# Side-chain replacements in a nanobody directed at a WYL domain-containing protein

The target is a WYL domain-containing protein from *Phenylobacterium*, and the sequence used may represent a single domain of it.

Target sequence: MDIERLSPLSRDLLRQALPDGRLVNVLYRGGSRVETGFERERRCFALGERGWLSFAGWEGAPADGEECLSKWELTRAAQVLLAEGLAQA

The site spans helices, strands and loops, and presents both aromatic and charged side chains. The binder is a nanobody, numbered sequentially along its chain rather than by an antibody convention.

Starting nanobody: QVQLQESGGGSVQPGGSLTLSCAASGYTSSIRIMGWFRQAPGKENEGVAAIMIRGGSTTYADSVKGRFTISRDNAKDTVYLRMNSLKPEDTAIYYCASRDYDESSDLAGMYWGQGTQVTVSS

Structure prediction before any mutation:
Amino acid sequence: MDIERLSPLSRDLLRQALPDGRLVNVLYRGGSRVETGFERERRCFALGERGWLSFAGWEGAPADGEECLSKWELTRAAQVLLAEGLAQA
Amino acid sequence: QVQLQESGGGSVQPGGSLTLSCAASGYTSSIRIMGWFRQAPGKENEGVAAIMIRGGSTTYADSVKGRFTISRDNAKDTVYLRMNSLKPEDTAIYYCASRDYDESSDLAGMYWGQGTQVTVSS
Repeated sequence: MDIERLSPLSRDLLRQALPDGRLVNVLYRGGSRVETGFERERRCFALGERGWLSFAGWEGAPADGEECLSKWELTRAAQVLLAEGLAQA
Repeated sequence: QVQLQESGGGSVQPGGSLTLSCAASGYTSSIRIMGWFRQAPGKENEGVAAIMIRGGSTTYADSVKGRFTISRDNAKDTVYLRMNSLKPEDTAIYYCASRDYDESSDLAGMYWGQGTQVTVSS
């Protein structure tokens, strides 16, 4: 894993997760797609392939009028690197 | 456009084992994540295990870590959840889910199966 190869947006997304190790994207609300949530989750896919995030599950269903959430967590390796402050430089 | 079919559920005694299967069909080339979650009566959905199709990385809920293993068939359209050392607290309906994304058409979806019941009781 290489912190220096992350875009500013990716580093900011990881920093938002740092306090509790979690990120949540709202994919559906009231049966409608939430496009900003899908865009944010797209970055989670990329970070997941690089070992920064792992998918932590879904909550809710798209068709039933409640929120459908995509949950992601920092990997242990990511938590260590971010806690050392190397990405914040 | 993606159909998911779970199988392998059933009743076992505490300490027992089961293996769940999830077969994906339809437009499977867009699948990015396959995983399992469960819902016990009166409780929220809990993510259990997931595998990222690209890279093959896996993750587990703390409650199942060390006891459950997710794996993927080399043909890449089927995932398995091997559940060992089952406890009464594992009793739930287990759902397979996929998160799909096709960059070329900007199609994105989330699909769930019908669920398979796992019951752990004496």

All structures and outcomes described here are computed predictions, and none has been tested experimentally. Initially, the binder's CDR1 and CDR2 lie against target Phe45 and Phe55, while CDR3 extends from target Trp58 to Arg33 and Arg42. Each design is made from, and compared with, the reference, meaning the best design up to that point.

## 1. Ala108Glu

Ala108, in CDR3, forms a backbone hydrogen bond to target Arg33. Predicted binding by the Ala108Glu variant far surpasses that of the starting nanobody. Glutamate keeps the hydrogen bond, adds salt bridges to target Arg33 and Arg42, and lies against Phe38 and Arg42. The gain probably comes from supplying a negative charge to this basic patch. This design becomes the reference.

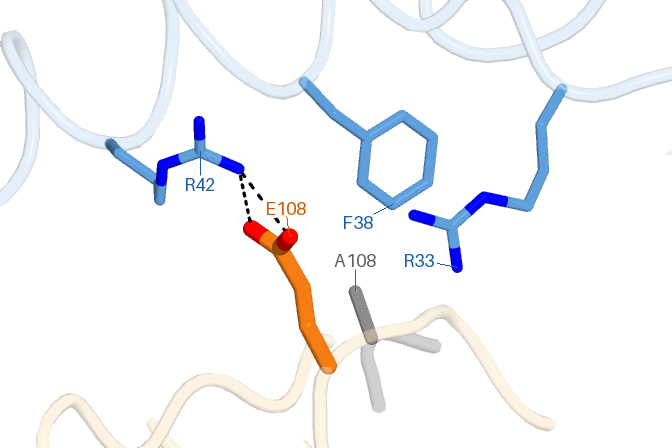
Ala108Glu beside target Arg33, Phe38 and Arg42, with the old side chain in gray, the new one in orange and target residues in blue. Dashes in these pictures mark polar contacts in a single prediction; the text goes by what most predictions agree on, which may be fewer bonds.

## 2. Arg99Ser

Arg99, in CDR3, contacts target Phe38 and Phe45 and forms a salt bridge with Glu41. Modeling suggests that, upon Arg99Ser, the binder loses affinity. Serine retains only the Phe45 contact, and binder Asn45 and Thr59 lose hydrogen bonds elsewhere. It appears too short to span this helical surface, and Arg99 is kept.

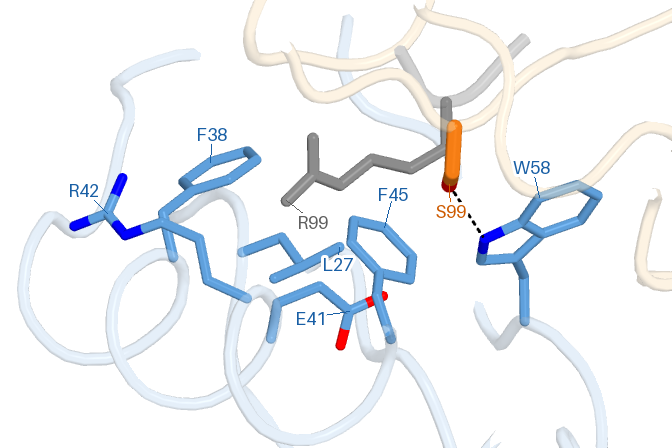
Arg99Ser with target Phe38, Glu41, Phe45 and their neighbors.

## 3. Ile33Met/Gly35Tyr

In CDR1, Ile33 rests against target Phe45, Phe55 and Trp58, while Gly35 only grazes Trp58. The model indicates severely impaired binding for Ile33Met/Gly35Tyr. Methionine loses Trp58, which the tyrosine now contacts, and binder Asn45 loses its hold on target Gly60 and Glu66. The added bulk may shift the binder, although the two effects cannot be separated. Neither replacement is retained.

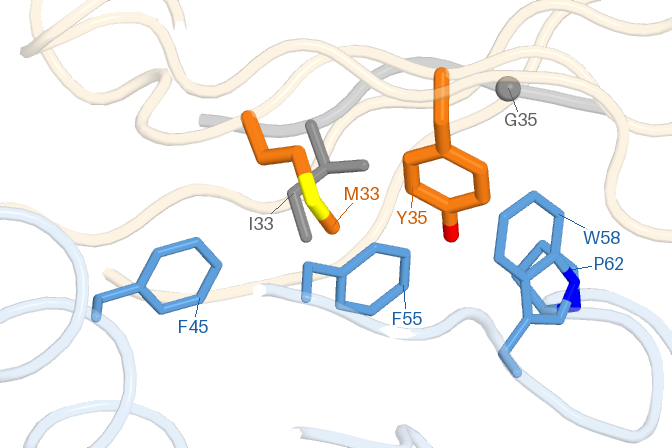
Ile33Met/Gly35Tyr with target Phe45, Phe55, Trp58 and Pro62.

## 4. Met34Lys

Met34, in CDR1, makes only marginal contact with target Trp58. Predicted binding by the Met34Lys variant trails that of the reference. Lysine is equally peripheral, so the contacts offer no explanation. This position usually faces a nanobody's core, where a charge could unsettle the loop. Methionine stays.

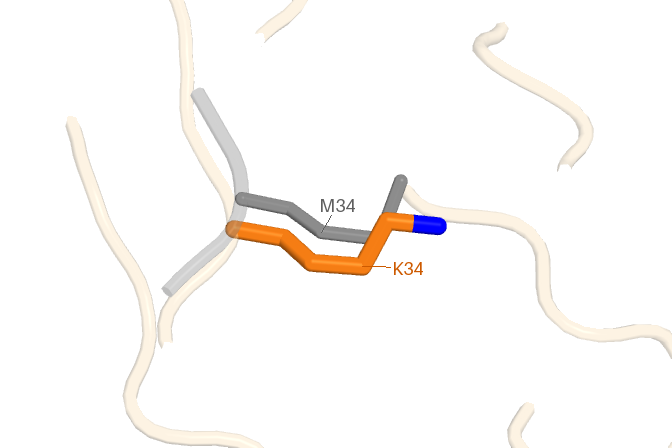
Met34Lys, with no target residue near enough to be drawn.

## 5. Arg32Lys

Arg32, in CDR1, lies against target Phe45 and forms a salt bridge with Glu49. Modeling suggests that, upon Arg32Lys, the binder retains about the same affinity. Lysine preserves the Phe45 contact without the salt bridge, implying that this ion pair contributes little. The reference is unchanged.

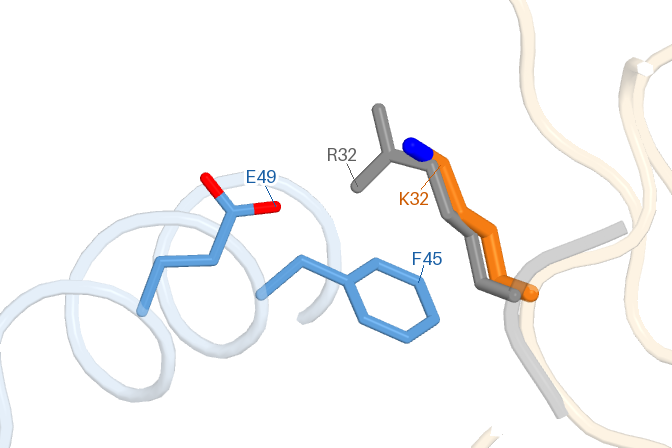
Arg32Lys with target Phe45 and Glu49.

## 6. Ala50Ile/Arg99Trp

Ala50, in CDR2, touches target Phe55, and Arg99 spans target Phe38, Glu41 and Phe45. For Ala50Ile/Arg99Trp, the model points to greatly impaired binding. The binder cannot be placed reliably, so no new contacts can be described. Both replacements add bulk, and this design alone cannot show which is responsible. Both are discarded.

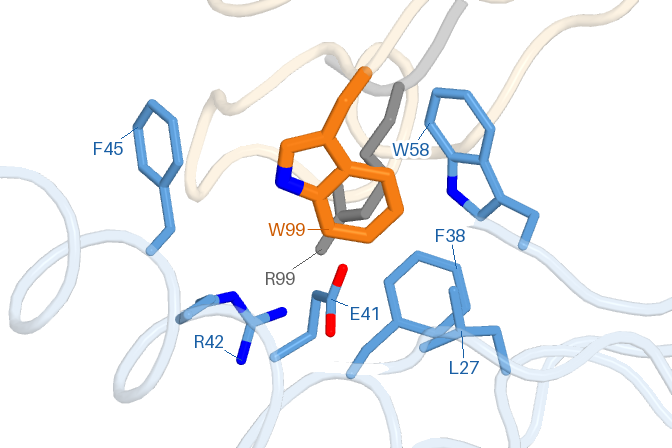
Arg99Trp with target Phe38, Glu41, Arg42, Phe45 and their neighbors.

## 7. Ala50Asn

The methyl group of binder Ala50 sits against target Phe55. The Ala50Asn variant is predicted to bind less well than the reference. Asparagine reaches both Phe55 and Trp58, but binder Thr59 loses its contact with Phe55 and its hydrogen bond to the backbone of target Ala56. A larger, polar group seems to suit this aromatic surface poorly and to displace its neighbor. Alanine remains.

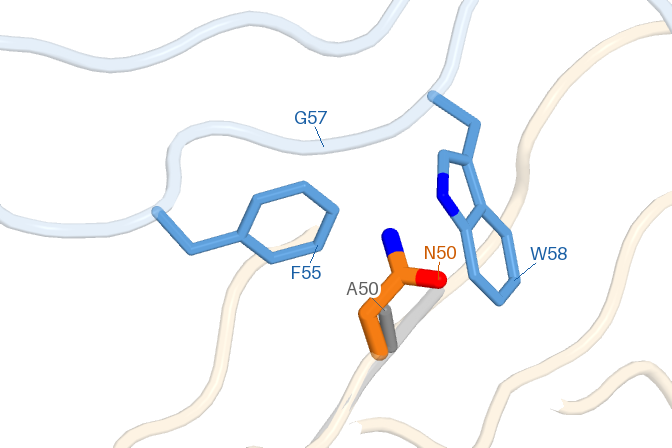
Ala50Asn with target Phe55, Gly57 and Trp58.

## 8. Arg99Leu

Binder Arg99 pairs with target Glu41 while lying along Phe38 and Phe45. Modeling suggests that, upon Arg99Leu, the binder loses much of its affinity. Leucine contacts target Leu27, Glu41 and Trp58 but neither phenylalanine. The salt bridge from binder Arg32 and the hydrogen bond from Thr59 also disappear. As with serine, insufficient reach is a plausible cause, and hydrophobicity alone does not compensate. The reference stands.

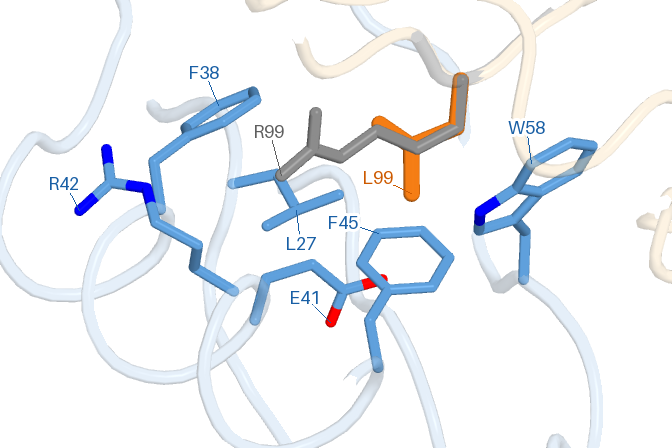
Arg99Leu with target Leu27, Phe38, Glu41, Phe45 and Trp58.

## 9. Gly109Glu

Gly109, in CDR3, lightly brushes target Arg33 and Phe38. The computed result for Gly109Glu is impaired binding. Glutamate only skims target Tyr28 and Arg33 and forms no salt bridge. An acid near the basic patch is apparently not enough, and the loop may need glycine's flexibility. Gly109 is kept.

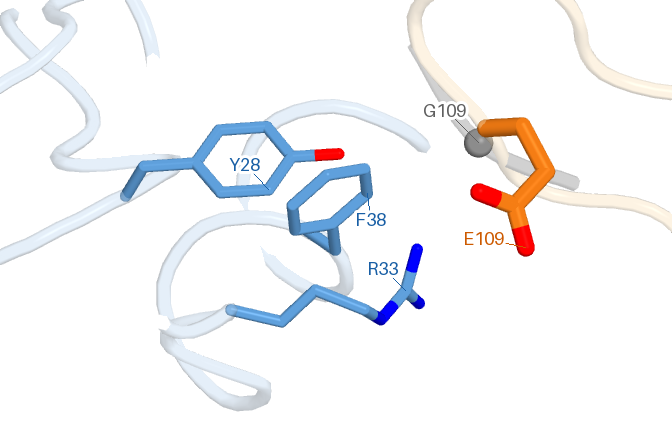
Gly109Glu with target Tyr28, Arg33 and Phe38.

## 10. Ile33Asp/Thr59Leu

Binder Ile33 contacts target Phe45, Phe55 and Trp58. Thr59, in CDR2, touches target Phe55 and Ala56 and hydrogen-bonds to the latter's backbone. Predicted binding by the Ile33Asp/Thr59Leu variant falls far below that of the reference, and no dependable arrangement of the complex emerges. Aspartate would put a charge among aromatic rings and leucine would remove a hydrogen-bonding hydroxyl, so either could be responsible. Neither is carried forward.

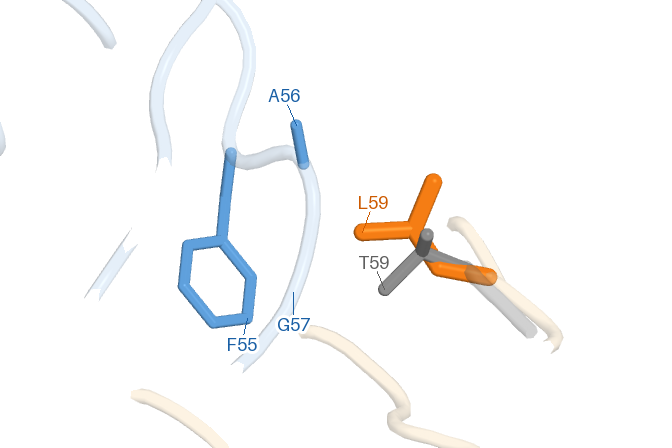
Thr59Leu with target Phe55, Ala56 and Gly57.

## 11. Gly109Ala

Binder Gly109 lies at the fringe of target Arg33 and Phe38. Modeling suggests that, upon Gly109Ala, affinity declines. Alanine makes only faint contact with these residues and Tyr28, while binder Glu108 now lies near the like-charged target Glu35. Since both alanine and glutamate are unfavorable, the loop probably depends on glycine's conformational freedom to position residue 108. The reference is retained.

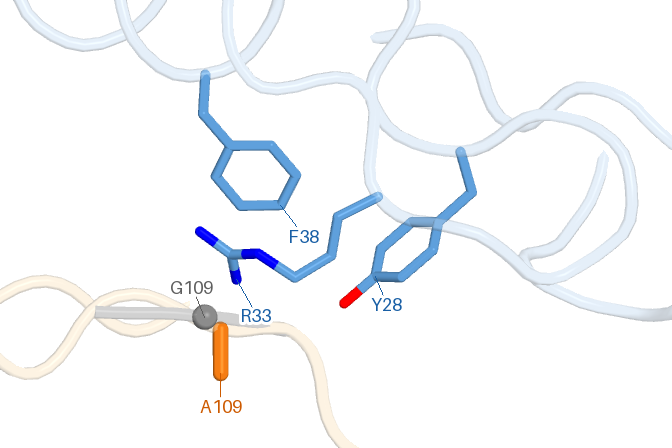
Gly109Ala with target Tyr28, Arg33 and Phe38.

## 12. Ala97Leu/Glu108Asp

In CDR3, Ala97 touches target Trp58, while Glu108 forms salt bridges with target Arg33 and Arg42 and contacts Phe38. The model indicates improved binding for Ala97Leu/Glu108Asp. Leucine reaches target Pro62 as well as Trp58. Aspartate keeps the Arg42 salt bridge and the backbone hydrogen bond to Arg33, but gives up the Arg33 salt bridge and the Phe38 contact.

Nearby, binder Ala50, Thr59 and Met110 gain contacts with target Trp58, Gly57 and Leu27, respectively, although Thr59 loses its hydrogen bond. Closer nonpolar packing may explain the gain, but neither replacement is tested alone. Both enter the new reference.

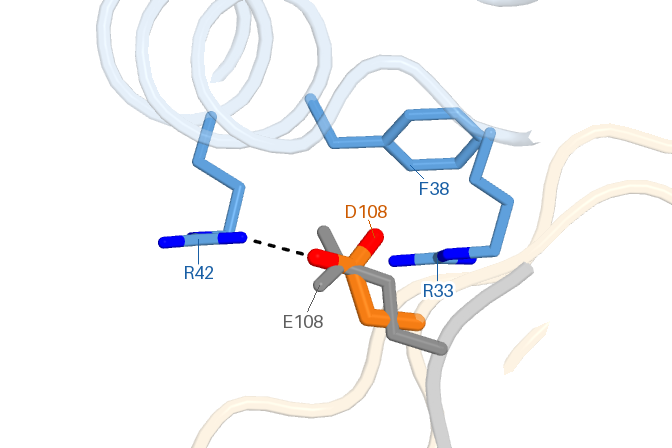
Glu108Asp with target Arg33, Phe38 and Arg42.

## 13. Arg99Trp

In the new reference, binder Arg99 still contacts target Phe38 and Phe45 and pairs with Glu41. Predicted binding by the Arg99Trp variant resembles that of the reference. Tryptophan loses the salt bridge but covers all these residues and Arg42, which gains a salt bridge with binder Asp106. Together with the serine and leucine results, this suggests that coverage of the helical surface matters more than charge. It also casts suspicion on Ala50Ile in design 6, although the background there differs. With no clear gain, Arg99 stays.

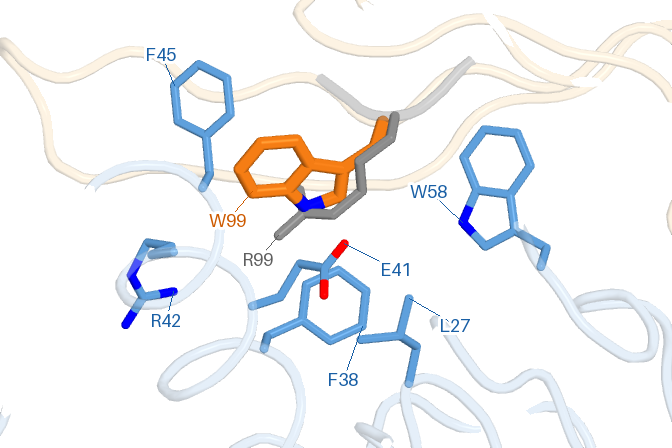
Arg99Trp with target Phe38, Glu41, Arg42, Phe45 and their neighbors.

## 14. Thr59Asn/Leu97Glu

Binder Thr59 lies along target Phe55, Ala56 and Gly57, and Leu97 contacts target Trp58 and Pro62. Modeling suggests that, upon Thr59Asn/Leu97Glu, the binder suffers a large loss of affinity, and its position on the target becomes uncertain. Burying a carboxylate against tryptophan and proline would be costly, but asparagine may also contribute. Both replacements are dropped.

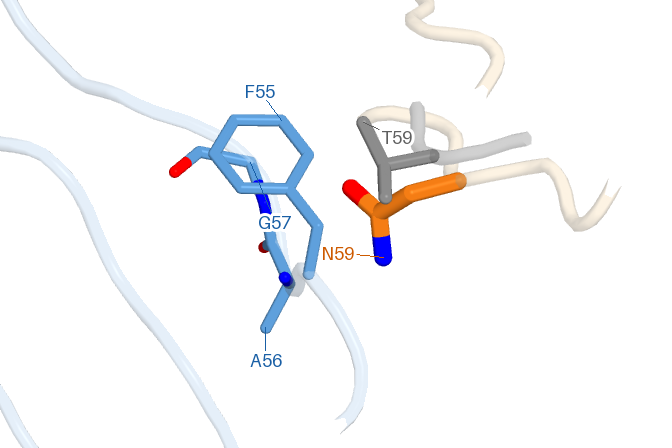
Thr59Asn with target Phe55, Ala56 and Gly57.

## 15. Leu97Phe

Binder Leu97 sits against target Trp58 and Pro62. For Leu97Phe, the computed outcome is impaired binding. Phenylalanine keeps Trp58 but loses Pro62, and binder Thr59, Asp108 and Met110 lose packing against target Gly57, Arg42 and Leu27, respectively. The rigid ring probably fits this space less well than leucine, which is kept.

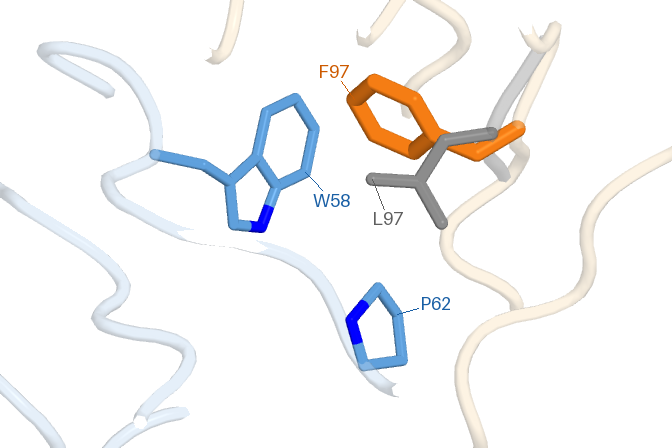
Leu97Phe with target Trp58 and Pro62.

## 16. Ala50Ile/Arg54Gly

In CDR2, Ala50 now touches target Phe55 and Trp58, and Arg54 forms a salt bridge with target Glu49. The Ala50Ile/Arg54Gly variant is predicted to bind far less well than the reference, and the model cannot settle on a placement. Both designs containing Ile50 behave this way, consistent with crowding at that position, although loss of the salt bridge could also matter. The reference stands.

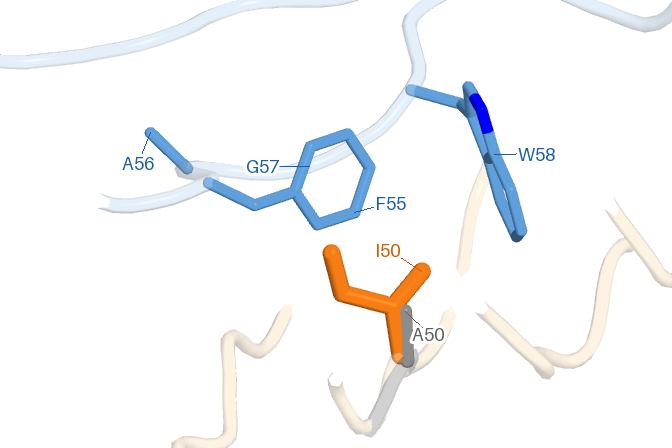
Ala50Ile laid onto the earlier design's pose, with target Phe55, Ala56, Gly57 and Trp58.

## 17. Met52Arg/Asp108Gly

Met52, in CDR2, contacts target Phe55, while Asp108 pairs with target Arg42 and makes a backbone hydrogen bond to Arg33. Modeling suggests that, upon Met52Arg/Asp108Gly, the binder loses affinity. Arginine keeps Phe55 and adds a salt bridge to target Glu49, whereas glycine retains only the hydrogen bond. Removal of the acid is a likely cause, given design 1, but is not isolated here. Neither replacement is adopted.

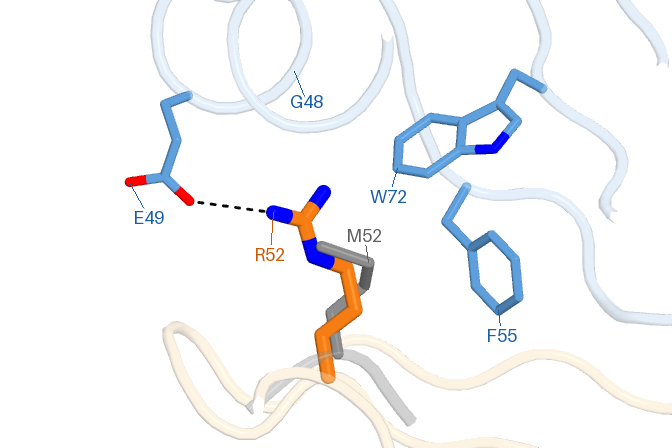
Met52Arg with target Gly48, Glu49, Phe55 and Trp72.

## The resulting design and the requirements of the site

The best design overall is design 12, which differs from the start by Ala97Leu/Ala108Asp. It is predicted to bind far better than the starting nanobody, and its interface is modeled with confidence.

Final nanobody: QVQLQESGGGSVQPGGSLTLSCAASGYTSSIRIMGWFRQAPGKENEGVAAIMIRGGSTTYADSVKGRFTISRDNAKDTVYLRMNSLKPEDTAIYYCLSRDYDESSDLDGMYWGQGTQVTVSS

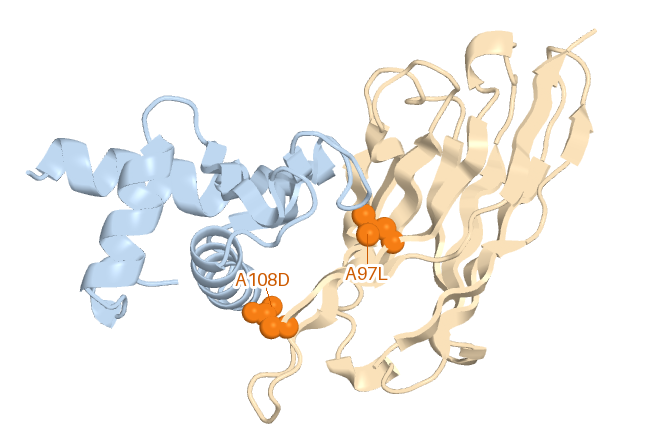
The final complex, with the target in pale blue, the binder in pale orange and the side chains that differ from the start as orange spheres.

The predictions favor an acidic residue at binder position 108, facing target Arg42 and Arg33, with glycine beside it at 109. Position 99 appears to need a side chain large enough to cover target Phe38 and Phe45, as arginine and tryptophan do and serine and leucine do not.

Around target Phe55, Trp58 and Pro62, the models favor closely fitted, largely nonpolar packing: a small alanine at binder position 50 and leucine rather than phenylalanine at 97. Binder Ile33, Met52, Thr59 and Met110 complete this surface, although their individual roles are not isolated. The salt bridge from binder Arg32 to target Glu49 appears dispensable.

The predictions argue against a larger residue at 50, lysine at 34 and a side chain at 109. Less directly, since the evidence comes from paired replacements, they also discourage bulk at 35 and acids at 33 or 97, where a charge would face the target's aromatic rings.